# Mutating a nanobody against a Bacteroides outer membrane protein

A protein surface that mixes nonpolar, polar and charged groups poses a double problem: a binder must shield the oily parts from water without leaving buried polar groups unpaired. The site here, on an outer membrane protein from Bacteroides, is such a surface, and the binder is a 119-residue nanobody.

Target sequence: MKKRNFIVSGLSALAIMVAFTQCDGNKAANTTSDNSTPAGSVSDLKIAYVEIDSLLNNYNLCKDLNEAMIKKQENVEVTLKEKMKSLDNEMRDFERKYQNHVFTPERAQQEQNRLIKKRQDLEALHQRLMGELQQESDKNNIQLRDSINAYLKEYNKTKGYNLIINNAGFNNLLYADPALNITQEVIDGLNKRYTPAKAE

Starting nanobody: ELQLVESGGGLVQAGGSLTVSCAASGDTDNIARMGWSRQAPGKERELVAEIFLNILINYADTVKGRFTISRDNAKNTLYLQMNSLKPEDTAMYYCAARKRVGPRAEAHWGQGTQVTVSG

Modelled complex:
């Protein structure tokens, strides 16, 4: 019949009453509030946040990695497009010759098998090149994360933030005071540490 | 105002392929990150793939190797090529973009396109 959770609620009330029994209520209440209130903990927390997409967009390492990735993607696209065009031309030529009775049945089968193999090889090449691009993206993710975390660890030795929040993804930080935003200061520090392989 | 409109959803047999696209229009400035999420009936929405510029591409483990995200910055269009589709891929697929508005970035979502994999 008794619910033990209600007894815990009564203990909270007793703690409040003890805090209010001091003769100097304003001074004692402030002291009691400091000892027992989350507001003191919130006031003592040093919090900042970083807009990670803005940081990455202005970080010179990220810019250099992005340019390299675009170039690799373009080379992959050109390579595949050239091979696809060549295969398409060969398939159209085969179809024309087949319709005009140019092949014996044996030669027609041999040519069809050759083109099927070539299409399969092109598909395999496409999968391999996409895999290589993904592996490079994975390396870029690690390199960028590691460089930012290393800098923030050093940066925070003198700043003393209890939390530095990463505002990333599609469903997170709903509101923050702009005064908590350290994004530009972090960008500037990251760019001082980074030496590009090629000046541009 | 930024608008995201998905298209290309439909019914496809297991093992088949489908490409969905997301056209961004209106205020398309300051978008570096775009992505696809999906929600199956009775389940929470989950990230499927995301791309930051052209360099940071991430996939959910359940789609890695089968799905390919890409974007055409000239057309402001995001693509998801889905190969080797399974019935478990059946979901509403949503496009999202993070747009910088003043000092902060905010997420914008499309209305979604239904993908149904049968068999």
């Amino acid at each position: 019949m008794k619910k033990r959770n209600f007894i815990v609620s009564g203990l909270s009330a007793l703690a409040i009453m003890v805090a209010f029994t001091q003769c100097d209520g304003n001074k004692a209440a402030n002291t009691t509030s400091d000892n027992s209130t989350p507001a003191g903990s919130v006031s003592d927390l040093k919090i900042a946040y970083v807009e990670i997409d803005s940081l990455l967009n202005n970080y010179n390492l990220c810019k250099d990695l992005n340019e390299a990735m675009i170039k690799k993607q373009e080379n992959v696209e050109v390579t595949l497009k050239e091979k696809m065009k060549s295969l398409d031309n060969e398939m159209r030529d085969f179809e024309r010759k087949y319709q005009n009775h140019v092949f014996t049945p044996e030669r027609a089968q041999q040519e069809q098998n050759r083109l099927i193999k070539k299409r399969q090889d092109l598909e395999a090449l496409h999968q391999r090149l996409m895999g290589e691009l993904q592996q490079e993206s994975d390396k870029n993710n690690i390199q960028l994360r590691d460089s930012i975390n290393a800098y923030l660890k050093e940066y925070n030795k003198t700043k003393g933030y209890n939390l530095i929040i990463n505002n990333a993804g599609f469903n997170n930080l709903l509101y923050a005071d702009p005064a908590l935003n350290i994004t530009q200061e972090v960008i500037d520090g990251l760019n001082k540490r980074y030496t590009p392989a090629k000046a541009e | 105002e930024l608008q995201l409109v998905e298209s290309g959803g439909g019914l496809v047999q297991a093992g088949g392929s489908l490409t969905v696209s997301c056209a961004a229009s209106g205020d398309t400035d300051n978008i570096a990150r775009m992505g696809w999420s999906r929600q199956a009936p009775g389940k929470e929405r989950e990230l499927v793939a995301e791309i930051f510029l052209n360099i940071l591409i991430n996939y959910a483990d359940t789609v890695k190797g089968r799905f390919t995200i890409s974007r055409d910055n000239a057309k402001n269009t995001l693509y998801l090529q889905m190969n080797s589709l399974k019935p478990e891929d059946t979901a509403m697929y949503y496009c999202a973009a993070r747009k910088r508005v003043g000092p902060r970035a905010e997420a914008h979502w499309g209305q979604g396109t239904q993908v149904t994999v049968s068999g």

Structures and changes in binding alike are computed here, and none is measured. Numbering is sequential along each chain and follows no antibody scheme. Each candidate is built on the current lead and compared with it, beginning with the starting design, which has no reliably predicted pose.

## 1. G35D

Binder Gly35, in CDR1, has no assignable contacts. With aspartate there, the candidate is a poorer predicted binder and is dropped. Its pose is also uncertain, so contacts cannot explain the decline.

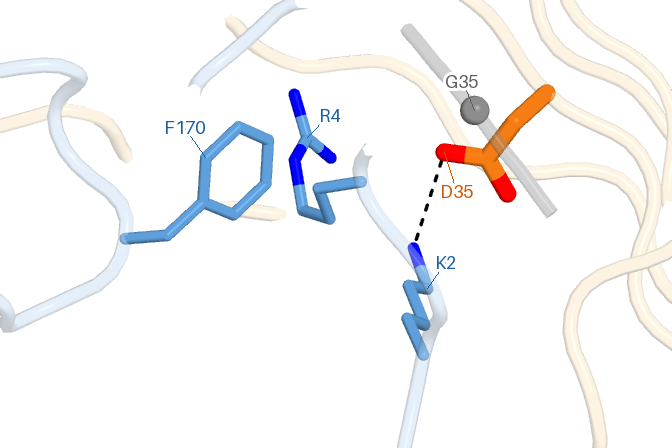
G35D with target Lys2, Arg4 and Phe170, showing the old residue in gray, the new in orange and the target's in blue. Dashes in these pictures mark polar contacts in a single prediction; the text follows the consensus of the predictions, so the two can differ.

## 2. I55F

Phenylalanine replaces binder Ile55 in CDR2, whose partners are likewise unknown. This is a better predicted binder and becomes the current lead. In the pose that emerges, Phe55 rests against target Cys62, Leu65, Asn66 and Met69, while its backbone hydrogen-bonds to target Ser137. The ring probably suits this largely nonpolar helical patch, though why isoleucine serves less well is unclear.

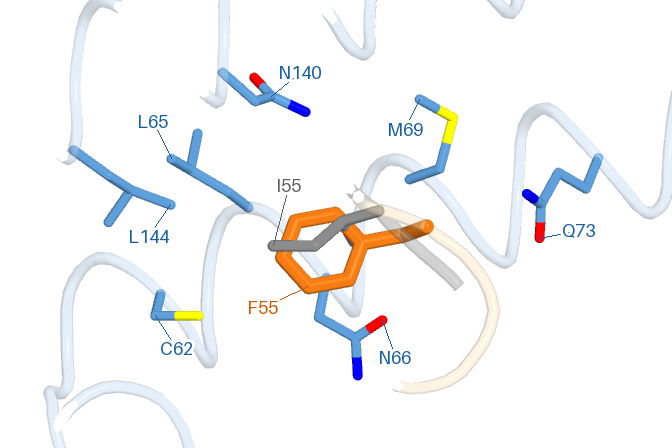
I55F with target Cys62, Leu65, Asn66 and Met69.

## 3. E50G

Binder Glu50, in CDR2, only grazes target Phe170. Glycine gives a far poorer predicted binder, with no dependable pose. So light a contact does not explain the loss; the glutamate may support the nanobody's own structure.

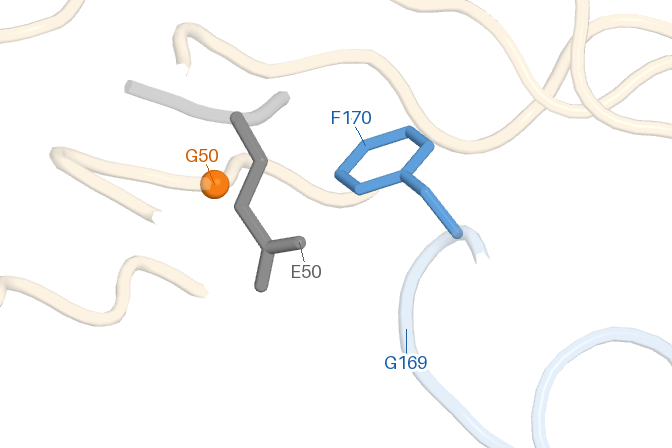
E50G with target Gly169 and Phe170.

## 4. R33I+N58L+R100Y

Binder Arg33, in CDR1, forms a salt bridge with target Asp53 and lies against Phe170. Binder Asn58 (CDR2) hydrogen-bonds to target Asn141, and binder Arg100 (CDR3) brushes target Ser54. The triple mutant is a much poorer predicted binder and cannot be placed reliably. Losing two polar interactions is a plausible cause, but no mutation is isolated.

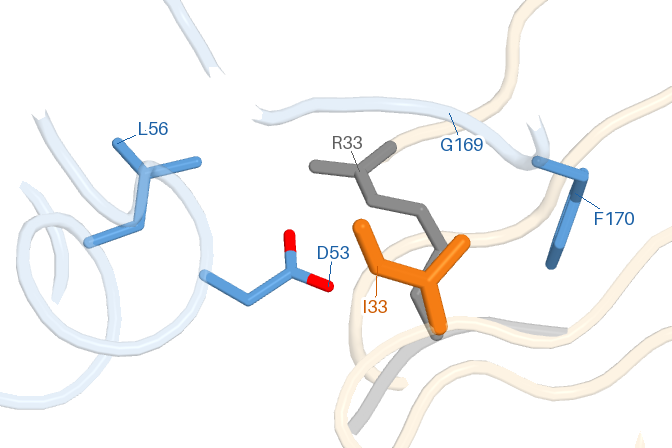
R33I, laid onto the current lead's pose, with target Asp53 and Phe170.

## 5. M34F+L56H+N58R

In the binder, Met34 of CDR1 grazes target Phe170, Leu56 of CDR2 sits against target Asn140 and Leu144, and Asn58 bonds to target Asn141. Changing all three yields a far poorer predicted binder without a settled pose. Polar histidine may suit the leucine contact badly, though any of the mutations could be responsible.

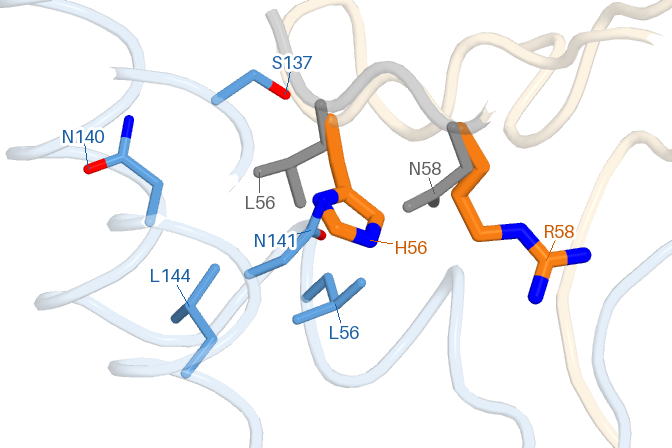
L56H+N58R, overlaid on the current lead's pose, with target Asn140, Asn141 and Leu144.

## 6. N58H

Here binder Asn58, the partner of target Asn141, changes alone. The result is a much poorer predicted binder whose placement is uncertain. Histidine can form hydrogen bonds, but its larger ring probably cannot reproduce the amide's geometry.

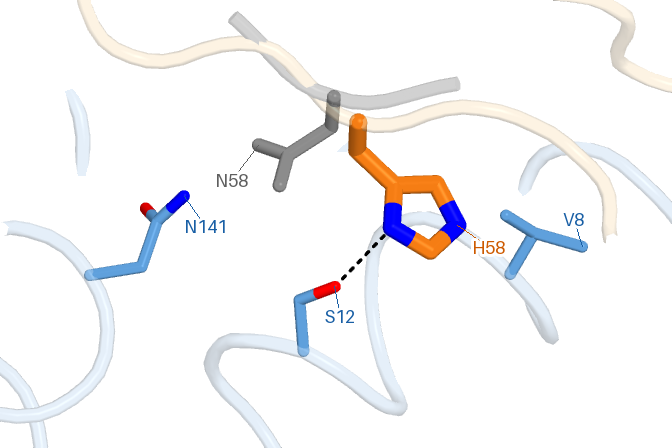
N58H with target Val8, Ser12 and Asn141.

## 7. R33H+F55Y+A97Y

Binder Arg33 pairs with target Asp53, binder Phe55 covers the patch around target Leu65, and binder Ala97 (CDR3) skims target Phe170. Together the mutations make a far poorer predicted binder, with no trustworthy pose. A lost salt bridge, a buried hydroxyl or crowding could each contribute.

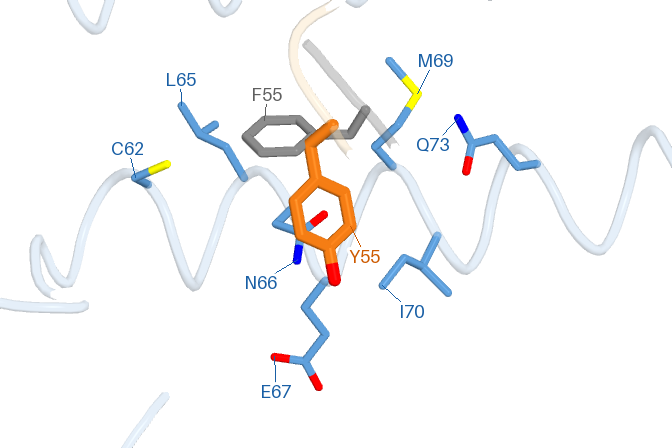
F55Y, laid onto the current lead's pose, with target Cys62, Leu65, Asn66 and Met69.

## 8. L53K

Binder Leu53, in CDR2, makes only glancing contact with target Asn57 and Asn66. Lysine produces a better predicted binder and is carried forward alongside I55F. It hydrogen-bonds to target Asn57, suggesting that a flexible donor suits these amide neighbours better than a hydrocarbon does.

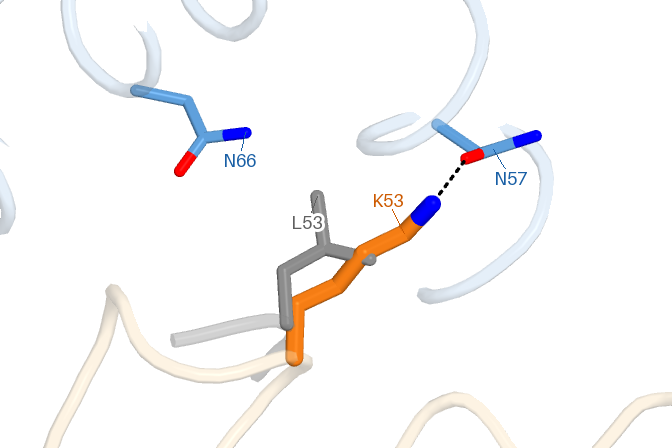
L53K with target Asn57 and Asn66.

## 9. A107P

Binder Ala107, in CDR3, lies against target Phe170 and bonds through its backbone to target Asn172. The proline candidate is a comparable predicted binder and is not kept. The pose moves, that bond disappears, and packing around target Phe170 and Glu51 thins. New CDR2 contacts with target Asn66 and Ile70 may compensate.

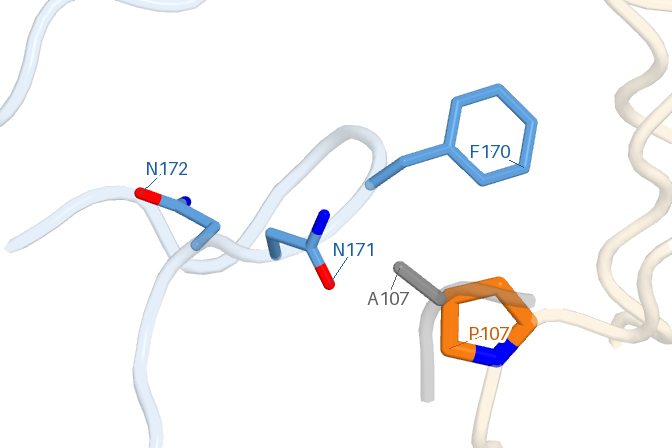
A107P with target Phe170, Asn171 and Asn172.

## 10. N54S

Binder Asn54, in CDR2, hydrogen-bonds to target Gln73 through its backbone. Serine makes neither a better nor a poorer predicted binder, so asparagine stays. The backbone bond survives, which probably explains the tolerance for another small polar residue.

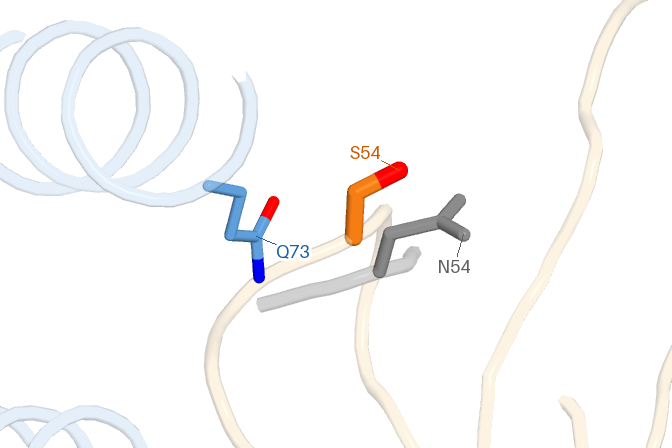
N54S with target Gln73.

## 11. L56W

Binder Leu56 nestles against target Asn140, Asn141 and Leu144. With tryptophan, the nanobody is a far poorer predicted binder. The indole keeps those partners and adds target Cys62 and Leu65, but the pose changes. Although binder Pro103 gains a backbone bond to target Asn181, binder Phe55 loses target Met69 and Ser137. The extra bulk seems to displace its neighbour.

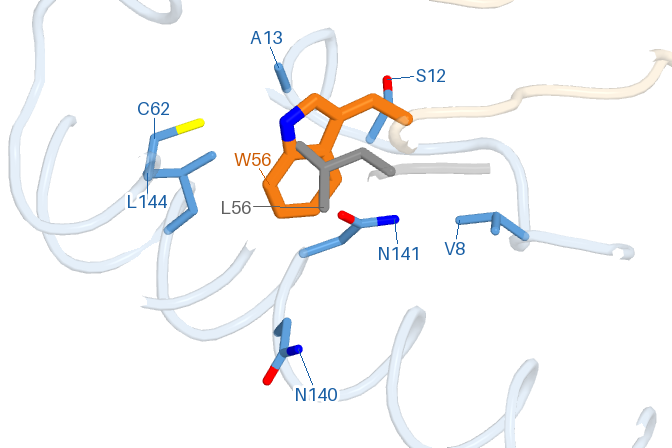
L56W with target Cys62, Asn140, Asn141 and Leu144.

## 12. F55S

Serine replaces binder Phe55, which covers target Cys62, Leu65, Asn66 and Met69. A much poorer predicted binder results, and no reliable pose remains. A small hydroxyl side chain probably cannot shield this patch from water.

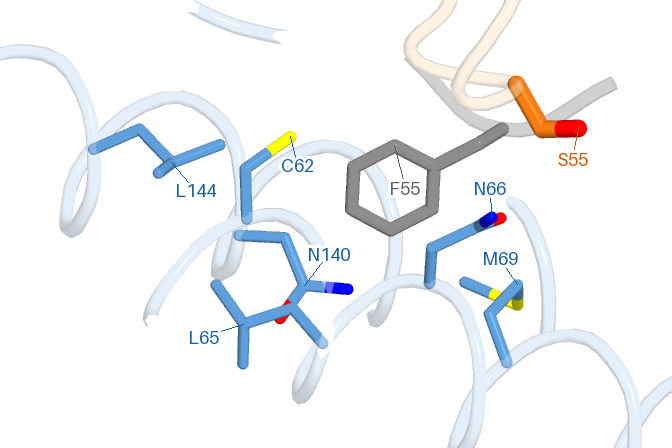
F55S, overlaid on the current lead's pose, with target Cys62, Leu65, Asn66 and Met69.

## 13. N54Y

Binder Asn54, with its backbone bond to target Gln73, becomes tyrosine. This candidate is a far poorer predicted binder. In an altered pose, Tyr54 leans on target Ile70 and Gln73, and its backbone bonds to target Asn66. These contacts do not explain the loss, although the tolerance for serine suggests that size matters.

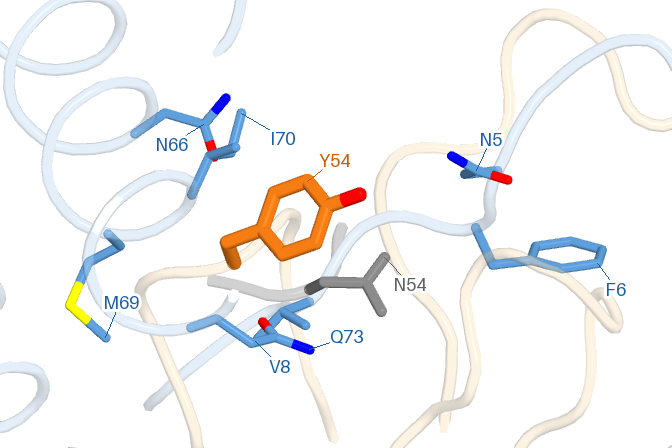
N54Y with target Asn66, Ile70 and Gln73.

## 14. F52W+F55V+R100L

Binder Phe52, in CDR2, contacts target Asp53 and Leu56; binder Phe55 covers the patch around target Leu65; and binder Arg100 hardly reaches target Ser54. The combination is a better predicted binder and becomes the current lead.

As the pose adjusts, Trp52 meets target Leu56, Asn57 and Cys62; Val55 meets target Leu65, Asn66 and Asn140; and Leu100 settles against target Asp53, Ser54 and Asn57. Binder Asn54 also gains contacts with target Asn66, Ile70 and Gln73. Closer packing at position 100 may help, but the credit cannot be divided.

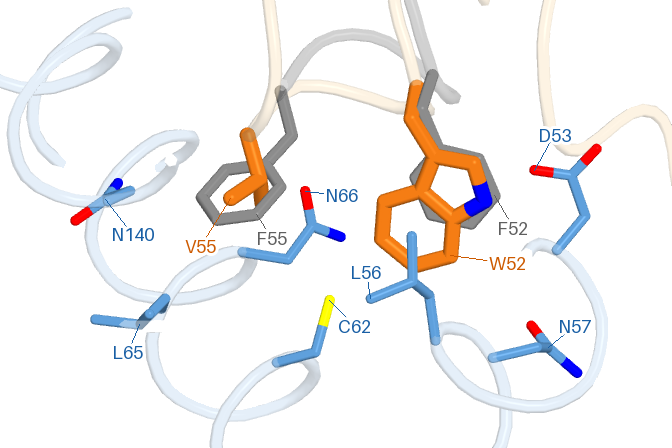
F52W+F55V with target Leu56, Asn57, Cys62, Leu65, Asn66 and Asn140.

## 15. W52T+N58T+A107V

Binder Trp52 spans target Leu56, Asn57 and Cys62; binder Asn58 now only brushes target Asn141; and binder Ala107 rests on target Phe170. Mutating them gives a poorer predicted binder. In the shifted pose, Val107 still meets target Phe170, but neither threonine holds a lasting contact. Losing the aromatic ring is a plausible cause, though it is not tested alone.

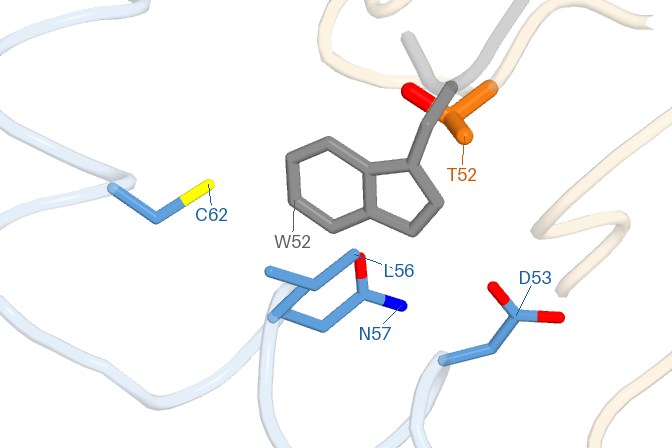
W52T with target Asp53, Leu56, Asn57 and Cys62.

## 16. V55T

Binder Val55 touches target Leu65, Asn66 and Asn140, with a backbone bond to Ser137. Threonine, which swaps one methyl for a hydroxyl, makes a poorer predicted binder. It hydrogen-bonds to target Asn140 and contacts Asn66 and Met69, but loses Leu65 and Ser137. With shape nearly unchanged, the added polarity is the likely cost.

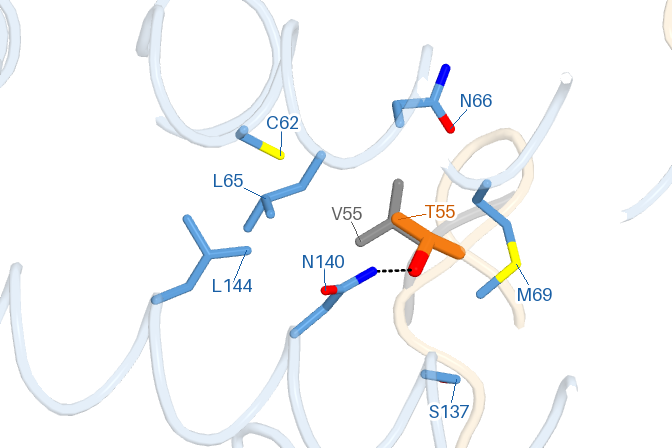
V55T with target Leu65, Asn66, Met69, Ser137 and Asn140.

## 17. W52F

Binder Trp52, lying on target Leu56, Asn57 and Cys62, returns to phenylalanine. The candidate is a better predicted binder and takes over as the current lead. Phe52 contacts target Asp53, Leu56 and Asn57. The backbone of binder Val55 trades target Ser137 for Asn66 and Asn140, and binder Arg98 reaches target Gly169. The smaller ring may let CDR2 seat more comfortably.

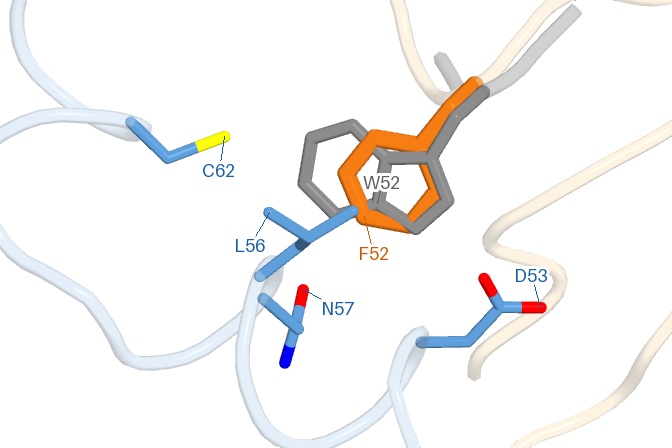
W52F with target Asp53, Leu56, Asn57 and Cys62.

## The resulting design and the target's preferences

Candidate 17 is the best overall. It differs from the start by L53K+I55V+R100L and is a far better predicted binder, with a confidently modelled interface.

Final sequence: ELQLVESGGGLVQAGGSLTVSCAASGDTDNIARMGWSRQAPGKERELVAEIFKNVLINYADTVKGRFTISRDNAKNTLYLQMNSLKPEDTAMYYCAARKLVGPRAEAHWGQGTQVTVSG

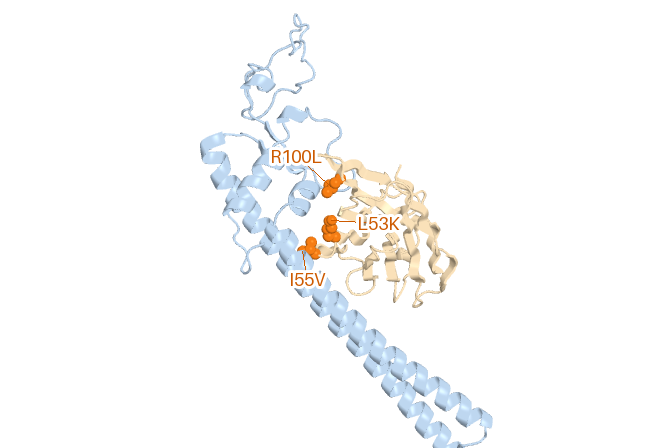
The whole complex, with the target in pale blue, the binder in pale orange and the side chains that differ from the start as orange spheres.

The predictions favor a binder whose CDR2 fits closely against the target's helices. That means an aromatic ring at binder position 52, preferably phenylalanine, a donor such as lysine at 53, and a small polar residue at 54. Position 55 favors a nonpolar side chain, with valine or phenylalanine serving in the backgrounds tried. Leucine at 56 meets target Leu144, and asparagine at 58 pairs with target Asn141.

Outside CDR2, binder Arg33 and Arg98 form salt bridges with target Asp53, and Arg98 also pairs with target Glu51. Binder Leu100 covers the helix at target Ser54, while binder Ala96, Ala107 and Trp109 surround target Phe170. These roles rest mainly on the modelled structure, with little support from single mutations.

The predictions argue against hydroxyl side chains at binder position 55, bulky rings at 54, 56 and 58, aspartate at 35 and glycine at 50. They favor side chains matched in size and polarity to their surroundings over those that simply touch more of the target.